# Mutating an antibody Fv against Immunity protein 35

The target was bacterial Immunity protein 35: MTPQTFRKKPVEIQARQLTAENVAEVAEWCGGLNVADLEWDYSQGAYYVPDGGGYVFAPFKTPGLVIRTLEGDHFAELTSFVICGVKGEFYSCKADIFAATYERI

The starting Fv, numbered sequentially along each chain, was: VH: EVKLVESGGGLVKPGGSLKLSCTASGIYFSYFAMSWVRQIPEKRLEWVASIESDGSTDYPDSVKGRFTISRDNVRNILYLQMSSLRSEDTALYYCAREPGFTYWGQGTLVTVSS VL: DIVMTQAAFSNPVTLGTSASISCRSTKSLYNAFGGDLLYWYLQKPGQSPQLLIYQAKKRFSGVPDRFSSSGSGTDFTLRISRVEAEDVGVYYCAQDLELPYTFGGGTKLEIK

Modelled complex:
Amino acid sequence: MTPQTFRKKPVEIQARQLTAENVAEVAEWCGGLNVADLEWDYSQGAYYVPDGGGYVFAPFKTPGLVIRTLEGDHFAELTSFVICGVKGEFYSCKADIFAATYERI
Amino acid sequence: EVKLVESGGGLVKPGGSLKLSCTASGIYFSYFAMSWVRQIPEKRLEWVASIESDGSTDYPDSVKGRFTISRDNVRNILYLQMSSLRSEDTALYYCAREPGFTYWGQGTLVTVSS
Amino acid sequence: DIVMTQAAFSNPVTLGTSASISCRSTKSLYNAFGGDLLYWYLQKPGQSPQLLIYQAKKRFSGVPDRFSSSGSGTDFTLRISRVEAEDVGVYYCAQDLELPYTFGGGTKLEIK
């Protein structure tokens, strides 16, 4: 079975780059968890999410946000881009991957 | 219950080598950064190595180039490879879970003597 | 490097009275993440260190409320009210704000 060549269809998405100044606003936009709002539990080694949210594993002392998906929790560090995909799903990628993959229109 | 158990200490001559192990249970080992901390008898504690979950390592100048920290995330084992050992490396070696050295093992004694 | 300074001995204390142990750092231990990255440990005779206080002020799980800690920035104090015989040992402070991570020299608590 030989590989076939395909060209990716161009699609338009919405994205915001995380900064120290906008993490809270981006978290609200994507429904994510700003780790600065969460308390670190030293015994569990994780951030506690109130109101029955359990724990999220994200790096200690690292600003950013967590996007909770059915596949698991995804941590987006500062400088990453948070992306709203074509089906309304949120995910993130590092700035160099974003620059290689997307362009402003 | 978190349990950290060090092993592999012993007597070694100056210039020799020794590899320490720390077996971890009761924690999600592959998630955490881990440390080795040593204690010179009746004296101070000294951090000597850290390894992050992604394998990134850090060392103080006193051991850099001579000690290598590593981990086996499948077997939940932390290692410290010590080379070019000196008499001042004589100490009780603990493994500890970062951040804040929250959990410690019982320690394993390394004696460097001619 | 951040130097952590403790006196080697506390004054011997009578059971049931209070003791205080000081720790100073050469640099502020404040972190924007939620305070001072200062930790207190007790090493009882023949045992490994055990965590008492994290983030300068918070008691770790299972630590009795007669242990408390105050201070900020560069000056920190561990206070033990109603000292018990089981409190005998060496108390260490430490920081993990920046590499290399460093410990104080330890303060030995003795009972009269």

All structures and effects on binding described here were computed, and none has been tested by experiment.

## VH Y31K

VH Tyr31, in CDR-H1, rested against target Phe57 and hydrogen-bonded to the backbone of target Ala58. Replacing it with lysine left predicted binding about the same, so the starting design remained the parent sequence. The lysine only grazed Phe57, which suggested that the tyrosine's contacts contributed little.

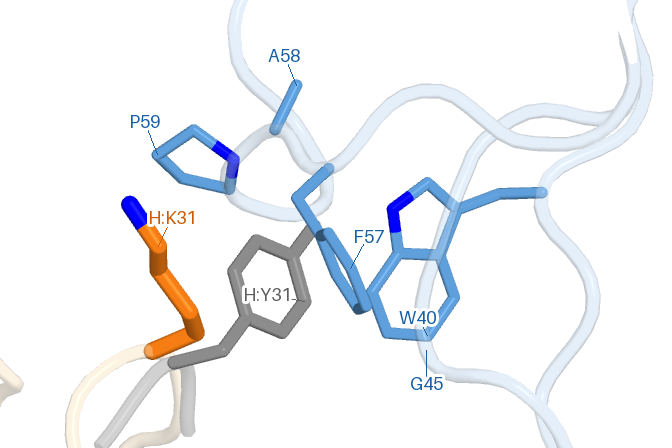
VH Y31K is shown near target Phe57 and Ala58, with the old side chain gray, the new one orange and target residues blue. Dashes in these pictures mark polar contacts in a single prediction; some don't hold up in repeat predictions, and the text doesn't count them.

## VH P99H

Histidine replaced VH Pro99, a CDR-H3 residue nestled against the target's aromatic Trp40, Tyr42 and Phe60. The mutant was inferior by the score and was dropped. Its placement was too uncertain to assign contacts, though a polar ring may have suited this largely hydrophobic patch poorly.

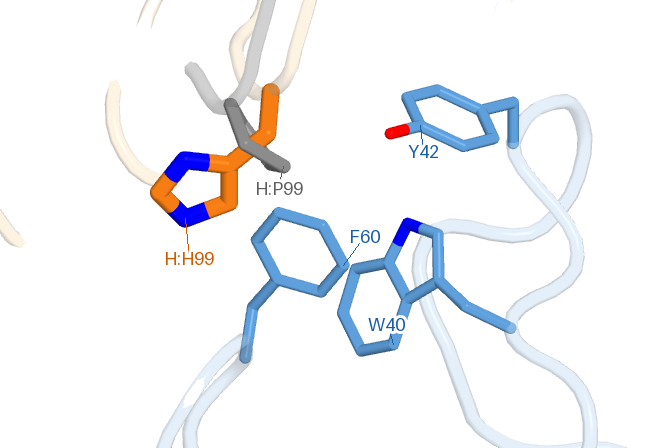
VH P99H is shown with target Trp40, Tyr42 and Phe60.

## VH G100S

The neighboring VH Gly100, which only brushed target Tyr42, became serine. This mutation was predicted to weaken binding and was not kept. No reliable bound arrangement emerged. Glycine fits tight spaces and allows unusual backbone angles, and either property might have mattered here.

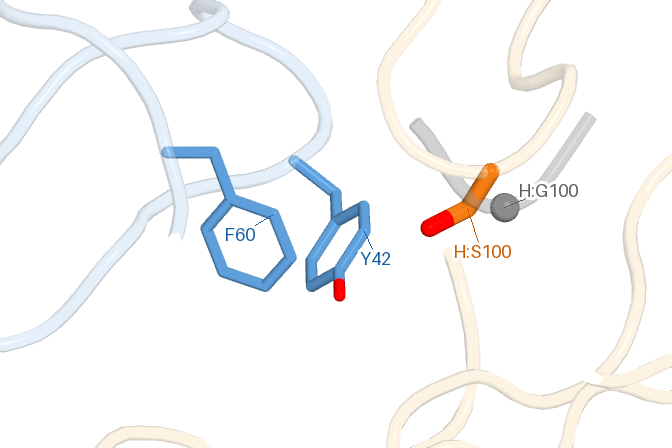
VH G100S appears beside target Tyr42 and Phe60.

## VL Y39A

In CDR-L1, VL Tyr39 both lay against target Tyr42 and hydrogen-bonded to it. Shortening it to alanine gave a mutant inferior by the score, and the tyrosine stayed. The new geometry was uncertain, but a methyl group could supply neither the ring surface nor the hydroxyl, a plausible reason for the loss.

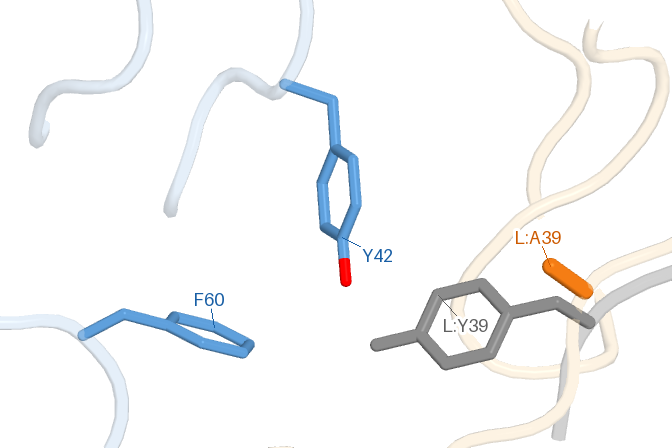
VL Y39A is drawn with target Tyr42 and Phe60.

## VL L37P

Proline was substituted for VL Leu37, whose side chain reached from CDR-L1 to target Phe60 and Lys61. The mutation was predicted to weaken binding greatly and was discarded. The model gave no dependable contacts. Proline restricts the backbone and lacks an amide hydrogen, so it may have distorted the loop as well as removing the leucine's packing.

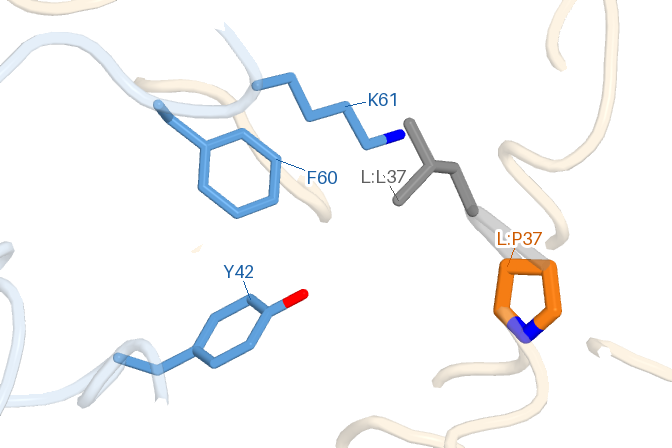
VL L37P is shown near target Tyr42, Phe60 and Lys61.

## VH F32Q

VH Phe32, in CDR-H1, sat against target Gly45 and was changed to glutamine. The mutant was far superior by the score and became the parent sequence.

The glutamine still touched Gly45 and added hydrogen bonds to the backbone of target Gln44 and Gly45. Its amide probably suited this loop because it could pair with peptide groups that a phenyl ring could only cover. Elsewhere, VL Asn31 gained contact with target Lys61, while VH Tyr31 lost its bond to target Ala58.

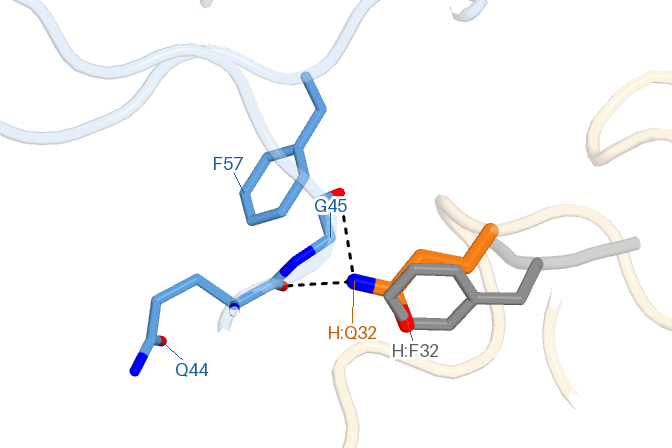
VH F32Q appears with target Gln44, Gly45 and Phe57.

## VL A32K

Lysine replaced VL Ala32, a CDR-L1 residue with no persistent target contact. The score was essentially unchanged, and alanine was retained. The lysine also failed to engage the target, which likely explained the tolerance, although neighboring VL Phe33 lost a contact with target Val35.

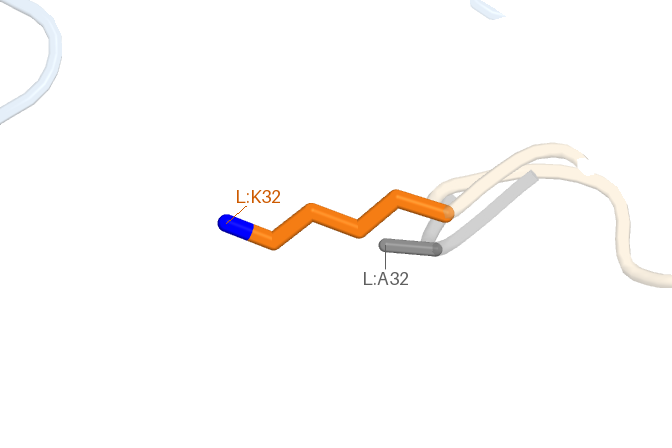
VL A32K is shown with no target residue close enough to draw.

## VL F33L

In the parent sequence, VL Phe33 of CDR-L1 touched target Val35, Ala36, Tyr47, Lys61 and Pro63. Its mutation to leucine was predicted to strengthen binding and was carried forward.

Leucine kept Ala36, Lys61 and Pro63, gave up Val35 and Tyr47, and picked up target Thr62. The smaller, branched side chain may have fitted the stretch from Lys61 to Pro63 more closely than a flat ring could.

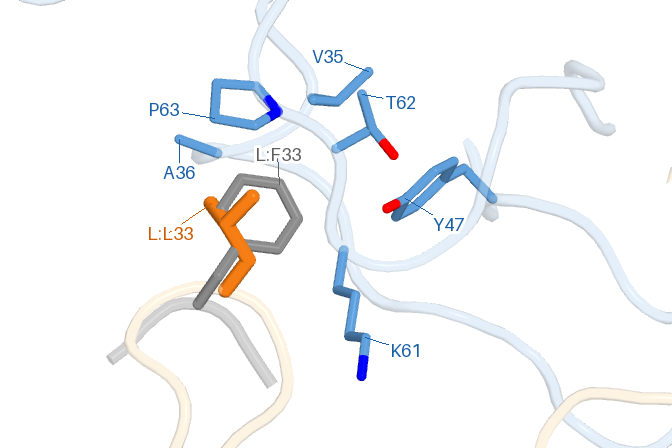
VL F33L is drawn among target Val35, Ala36, Tyr47, Lys61, Thr62 and Pro63.

## VH Y31K with VH Gln32 and VL Leu33

Lysine again replaced VH Tyr31, whose only contact was now with target Phe57. Predicted binding hardly moved, and the parent sequence stood. The lysine also lay against Phe57, so its methylene chain may have been an adequate substitute for the ring.

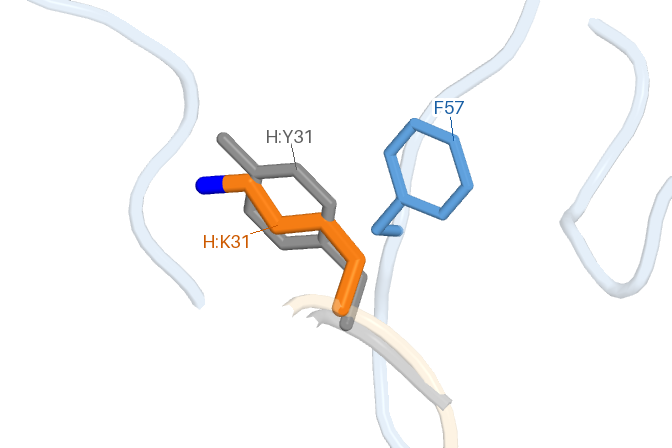
VH Y31K is shown beside target Phe57.

## VH G100R

VH Gly100, still in marginal contact with target Tyr42, was changed to arginine. By the score this mutant was far inferior, and it was set aside. It could not be positioned with confidence. The greater penalty for arginine than for serine was consistent with limited space, although charge or backbone strain could have contributed.

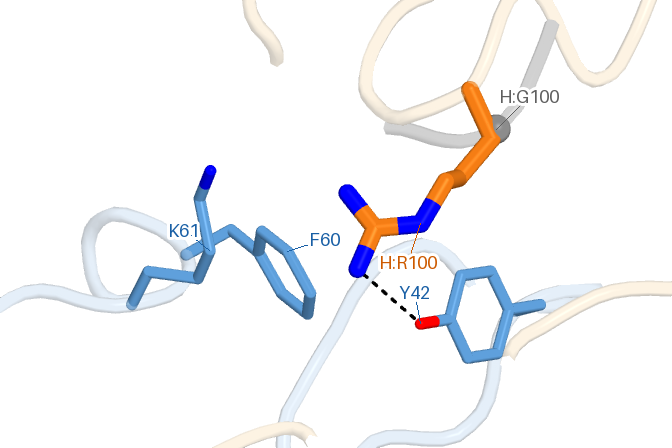
VH G100R appears near target Tyr42, Phe60 and Lys61.

## VL G34H

Histidine took the place of VL Gly34, which lay in CDR-L1 just within reach of target Phe60. The mutant was superior by the score and became the parent sequence.

The imidazole ring settled against target Tyr47 and Phe60, and the histidine hydrogen-bonded to Tyr47 and the Phe60 backbone. It apparently filled unused space with a group capable of both packing and polar bonding. VH Tyr103 also gained packing against target Ser43, while packing was lost between VH Gln32 and target Gly45 and between VL Asn31 and target Lys61.

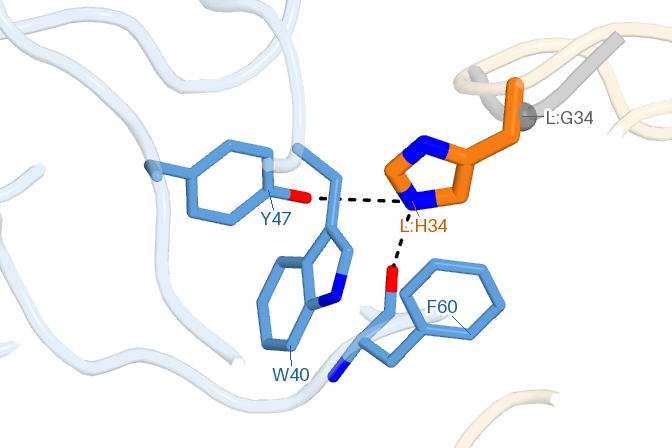
VL G34H is drawn with target Trp40, Tyr47 and Phe60.

## VH P99F

VH Pro99, lying against target Trp40, Tyr42 and Phe60, became phenylalanine. The mutant was about level with the parent sequence by the score, so proline stayed.

Phenylalanine kept those partners and reached target Gly45, and VL His34 gained contact with Trp40. However, VH Arg97 lost its bond to the target Ser43 backbone and VH Thr102 lost contact with Tyr42, perhaps cancelling the gains. Alongside the earlier histidine mutant, this suggested that nonpolar character mattered more here than proline's shape.

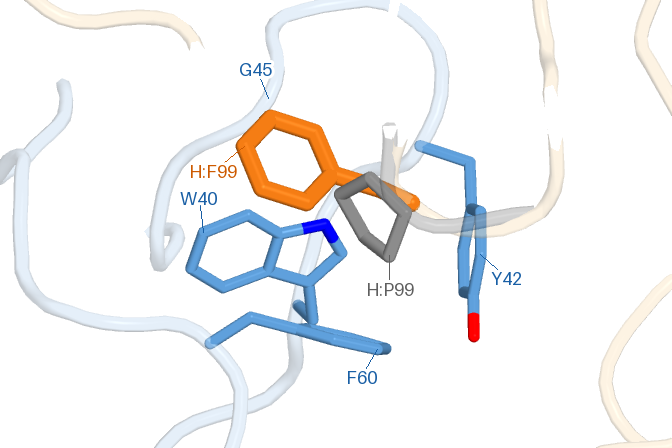
VH P99F is shown among target Trp40, Tyr42, Gly45 and Phe60.

## VL H34Y

Tyrosine replaced VL His34, which touched target Tyr47 and Phe60 and hydrogen-bonded to both. The mutation was predicted to weaken binding sharply, and histidine was retained.

Tyrosine preserved the packing and the Tyr47 bond and reached target Lys61, but lacked the bond to the Phe60 backbone. VL Leu33 lost contact with Lys61, while VH Gln32 regained packing against target Gly45. The missing backbone bond and crowding by the longer side chain were possible causes, though the contacts did not fully explain so large a drop.

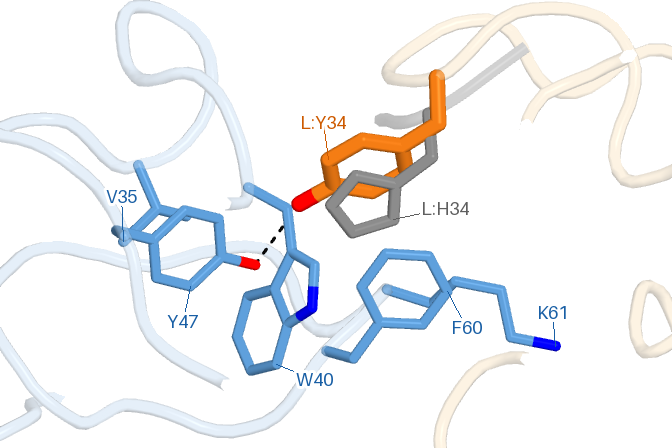
VL H34Y appears with target Tyr47, Phe60 and Lys61.

## VL L97I

VL Leu97, in CDR-L3, used its backbone to hydrogen-bond to target Lys61. Exchanging it for isoleucine made no appreciable difference to predicted binding, and the mutation was not kept. The bond persisted, presumably because it did not depend on how the side chain branched.

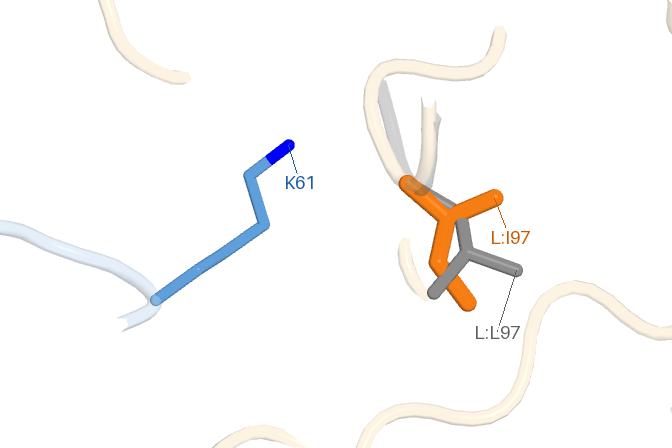
VL L97I is drawn beside target Lys61.

## VH R97S

Serine replaced VH Arg97 of CDR-H3, which hydrogen-bonded to the backbone of target Tyr42 and Ser43. The score stayed about the same, and arginine remained in the parent sequence.

Serine made no lasting target contact. In addition, VH Gln32 lost its bond to the target Gln44 backbone, and VH Tyr103 lost its bond to the Ser43 side chain. The contacts did not explain why these losses cost so little.

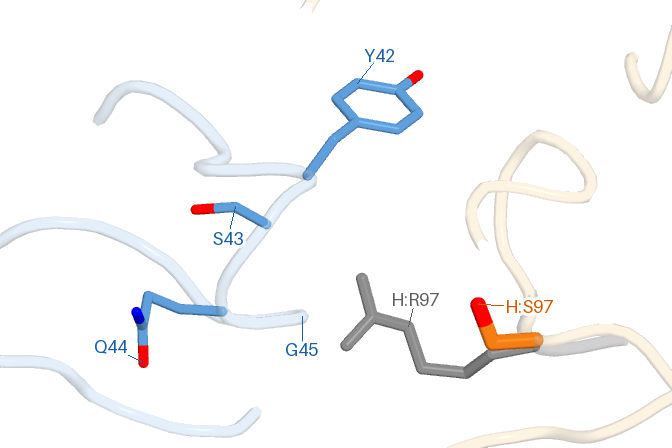
VH R97S is shown near target Tyr42, Ser43, Gln44 and Gly45.

## VL L33F

VL Leu33, in contact with target Ala36, Lys61, Thr62 and Pro63, was returned to phenylalanine, now with VL His34 beside it. The reversion was inferior by the score, so leucine stayed. The ring touched target Val35, Ala36 and Pro63 but missed Lys61 and Thr62, supporting the inference that leucine fitted that loop better.

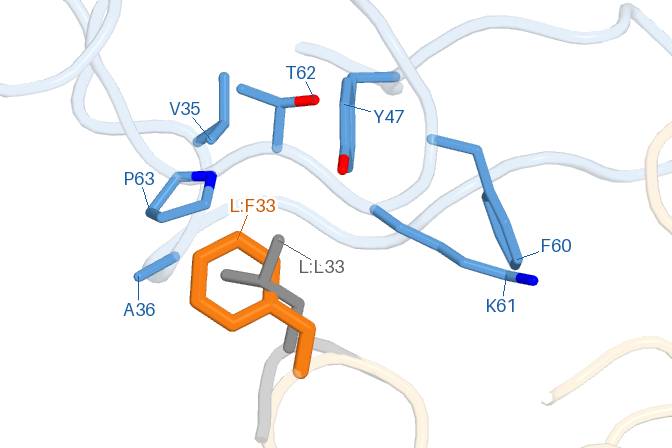
VL L33F appears among target Val35, Ala36, Lys61, Thr62 and Pro63.

## VL K58Y

VL Lys58, in CDR-L2, formed a salt bridge with target Glu39 and was mutated to tyrosine. Binding was predicted to be essentially unaffected, and lysine was retained. The tyrosine found no stable partner on the target. The salt bridge may have been worth little, as is common when water competes for the charged groups.

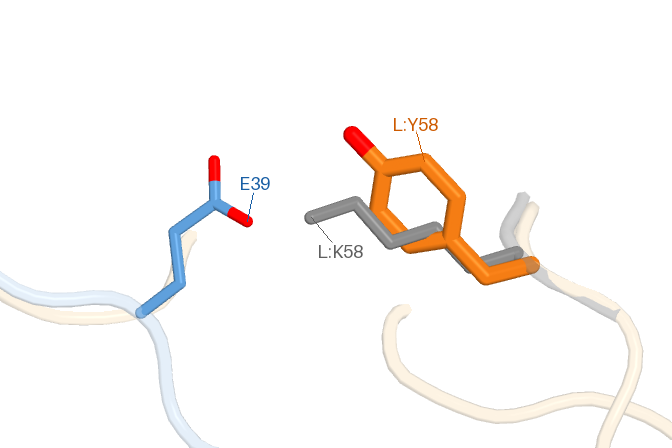
VL K58Y is drawn with target Glu39.

## The final sequence

The best design carried VH F32Q, VL F33L and VL G34H: VH: EVKLVESGGGLVKPGGSLKLSCTASGIYFSYQAMSWVRQIPEKRLEWVASIESDGSTDYPDSVKGRFTISRDNVRNILYLQMSSLRSEDTALYYCAREPGFTYWGQGTLVTVSS VL: DIVMTQAAFSNPVTLGTSASISCRSTKSLYNALHGDLLYWYLQKPGQSPQLLIYQAKKRFSGVPDRFSSSGSGTDFTLRISRVEAEDVGVYYCAQDLELPYTFGGGTKLEIK

It was far superior to the starting design by the score, and its interface was modeled with confidence.

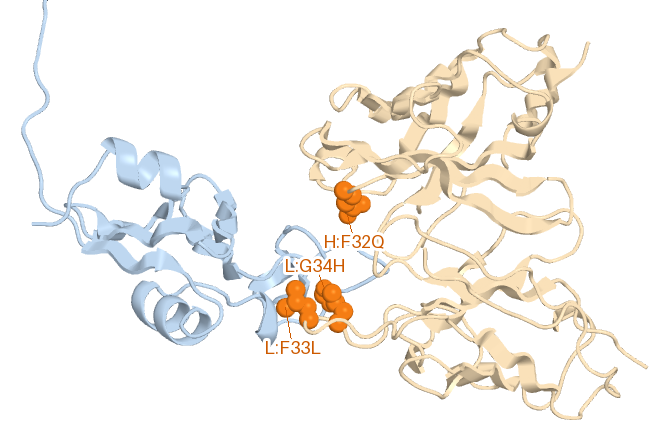
The whole final complex is shown with the target pale blue, the binder pale orange and the side chains that differ from the start as orange spheres.

## What this target wanted from a binder

The predictions favored an interface built around target Tyr42, Phe60 and Lys61. Tyr42 was surrounded by VH Pro99 and Thr102 and by VL Tyr39, Tyr54, Gln55 and Phe60, while VL Leu37 covered target Phe60 and Lys61. Among the positions tested in this core, the preferences were a nonpolar residue at VH 99, glycine at VH 100, leucine at VL 37 and tyrosine at VL 39.

Around the core, the models favored a glutamine amide at VH 32 to bond with the backbone of target Gln44 and Gly45, and a branched leucine at VL 33 to fit target Lys61 through Pro63. At VL 34 they favored histidine, a compact polar ring that bonded to both target Tyr47 and the target Phe60 backbone. Substitutions at VH 31, VH 97, VL 32, VL 58 and VL 97 changed little, even when they removed hydrogen bonds or a salt bridge.

The predictions argued most strongly against arginine at VH 100, proline at VL 37 and tyrosine at VL 34. They also disfavored histidine at VH 99, serine at VH 100, phenylalanine at VL 33 and alanine at VL 39.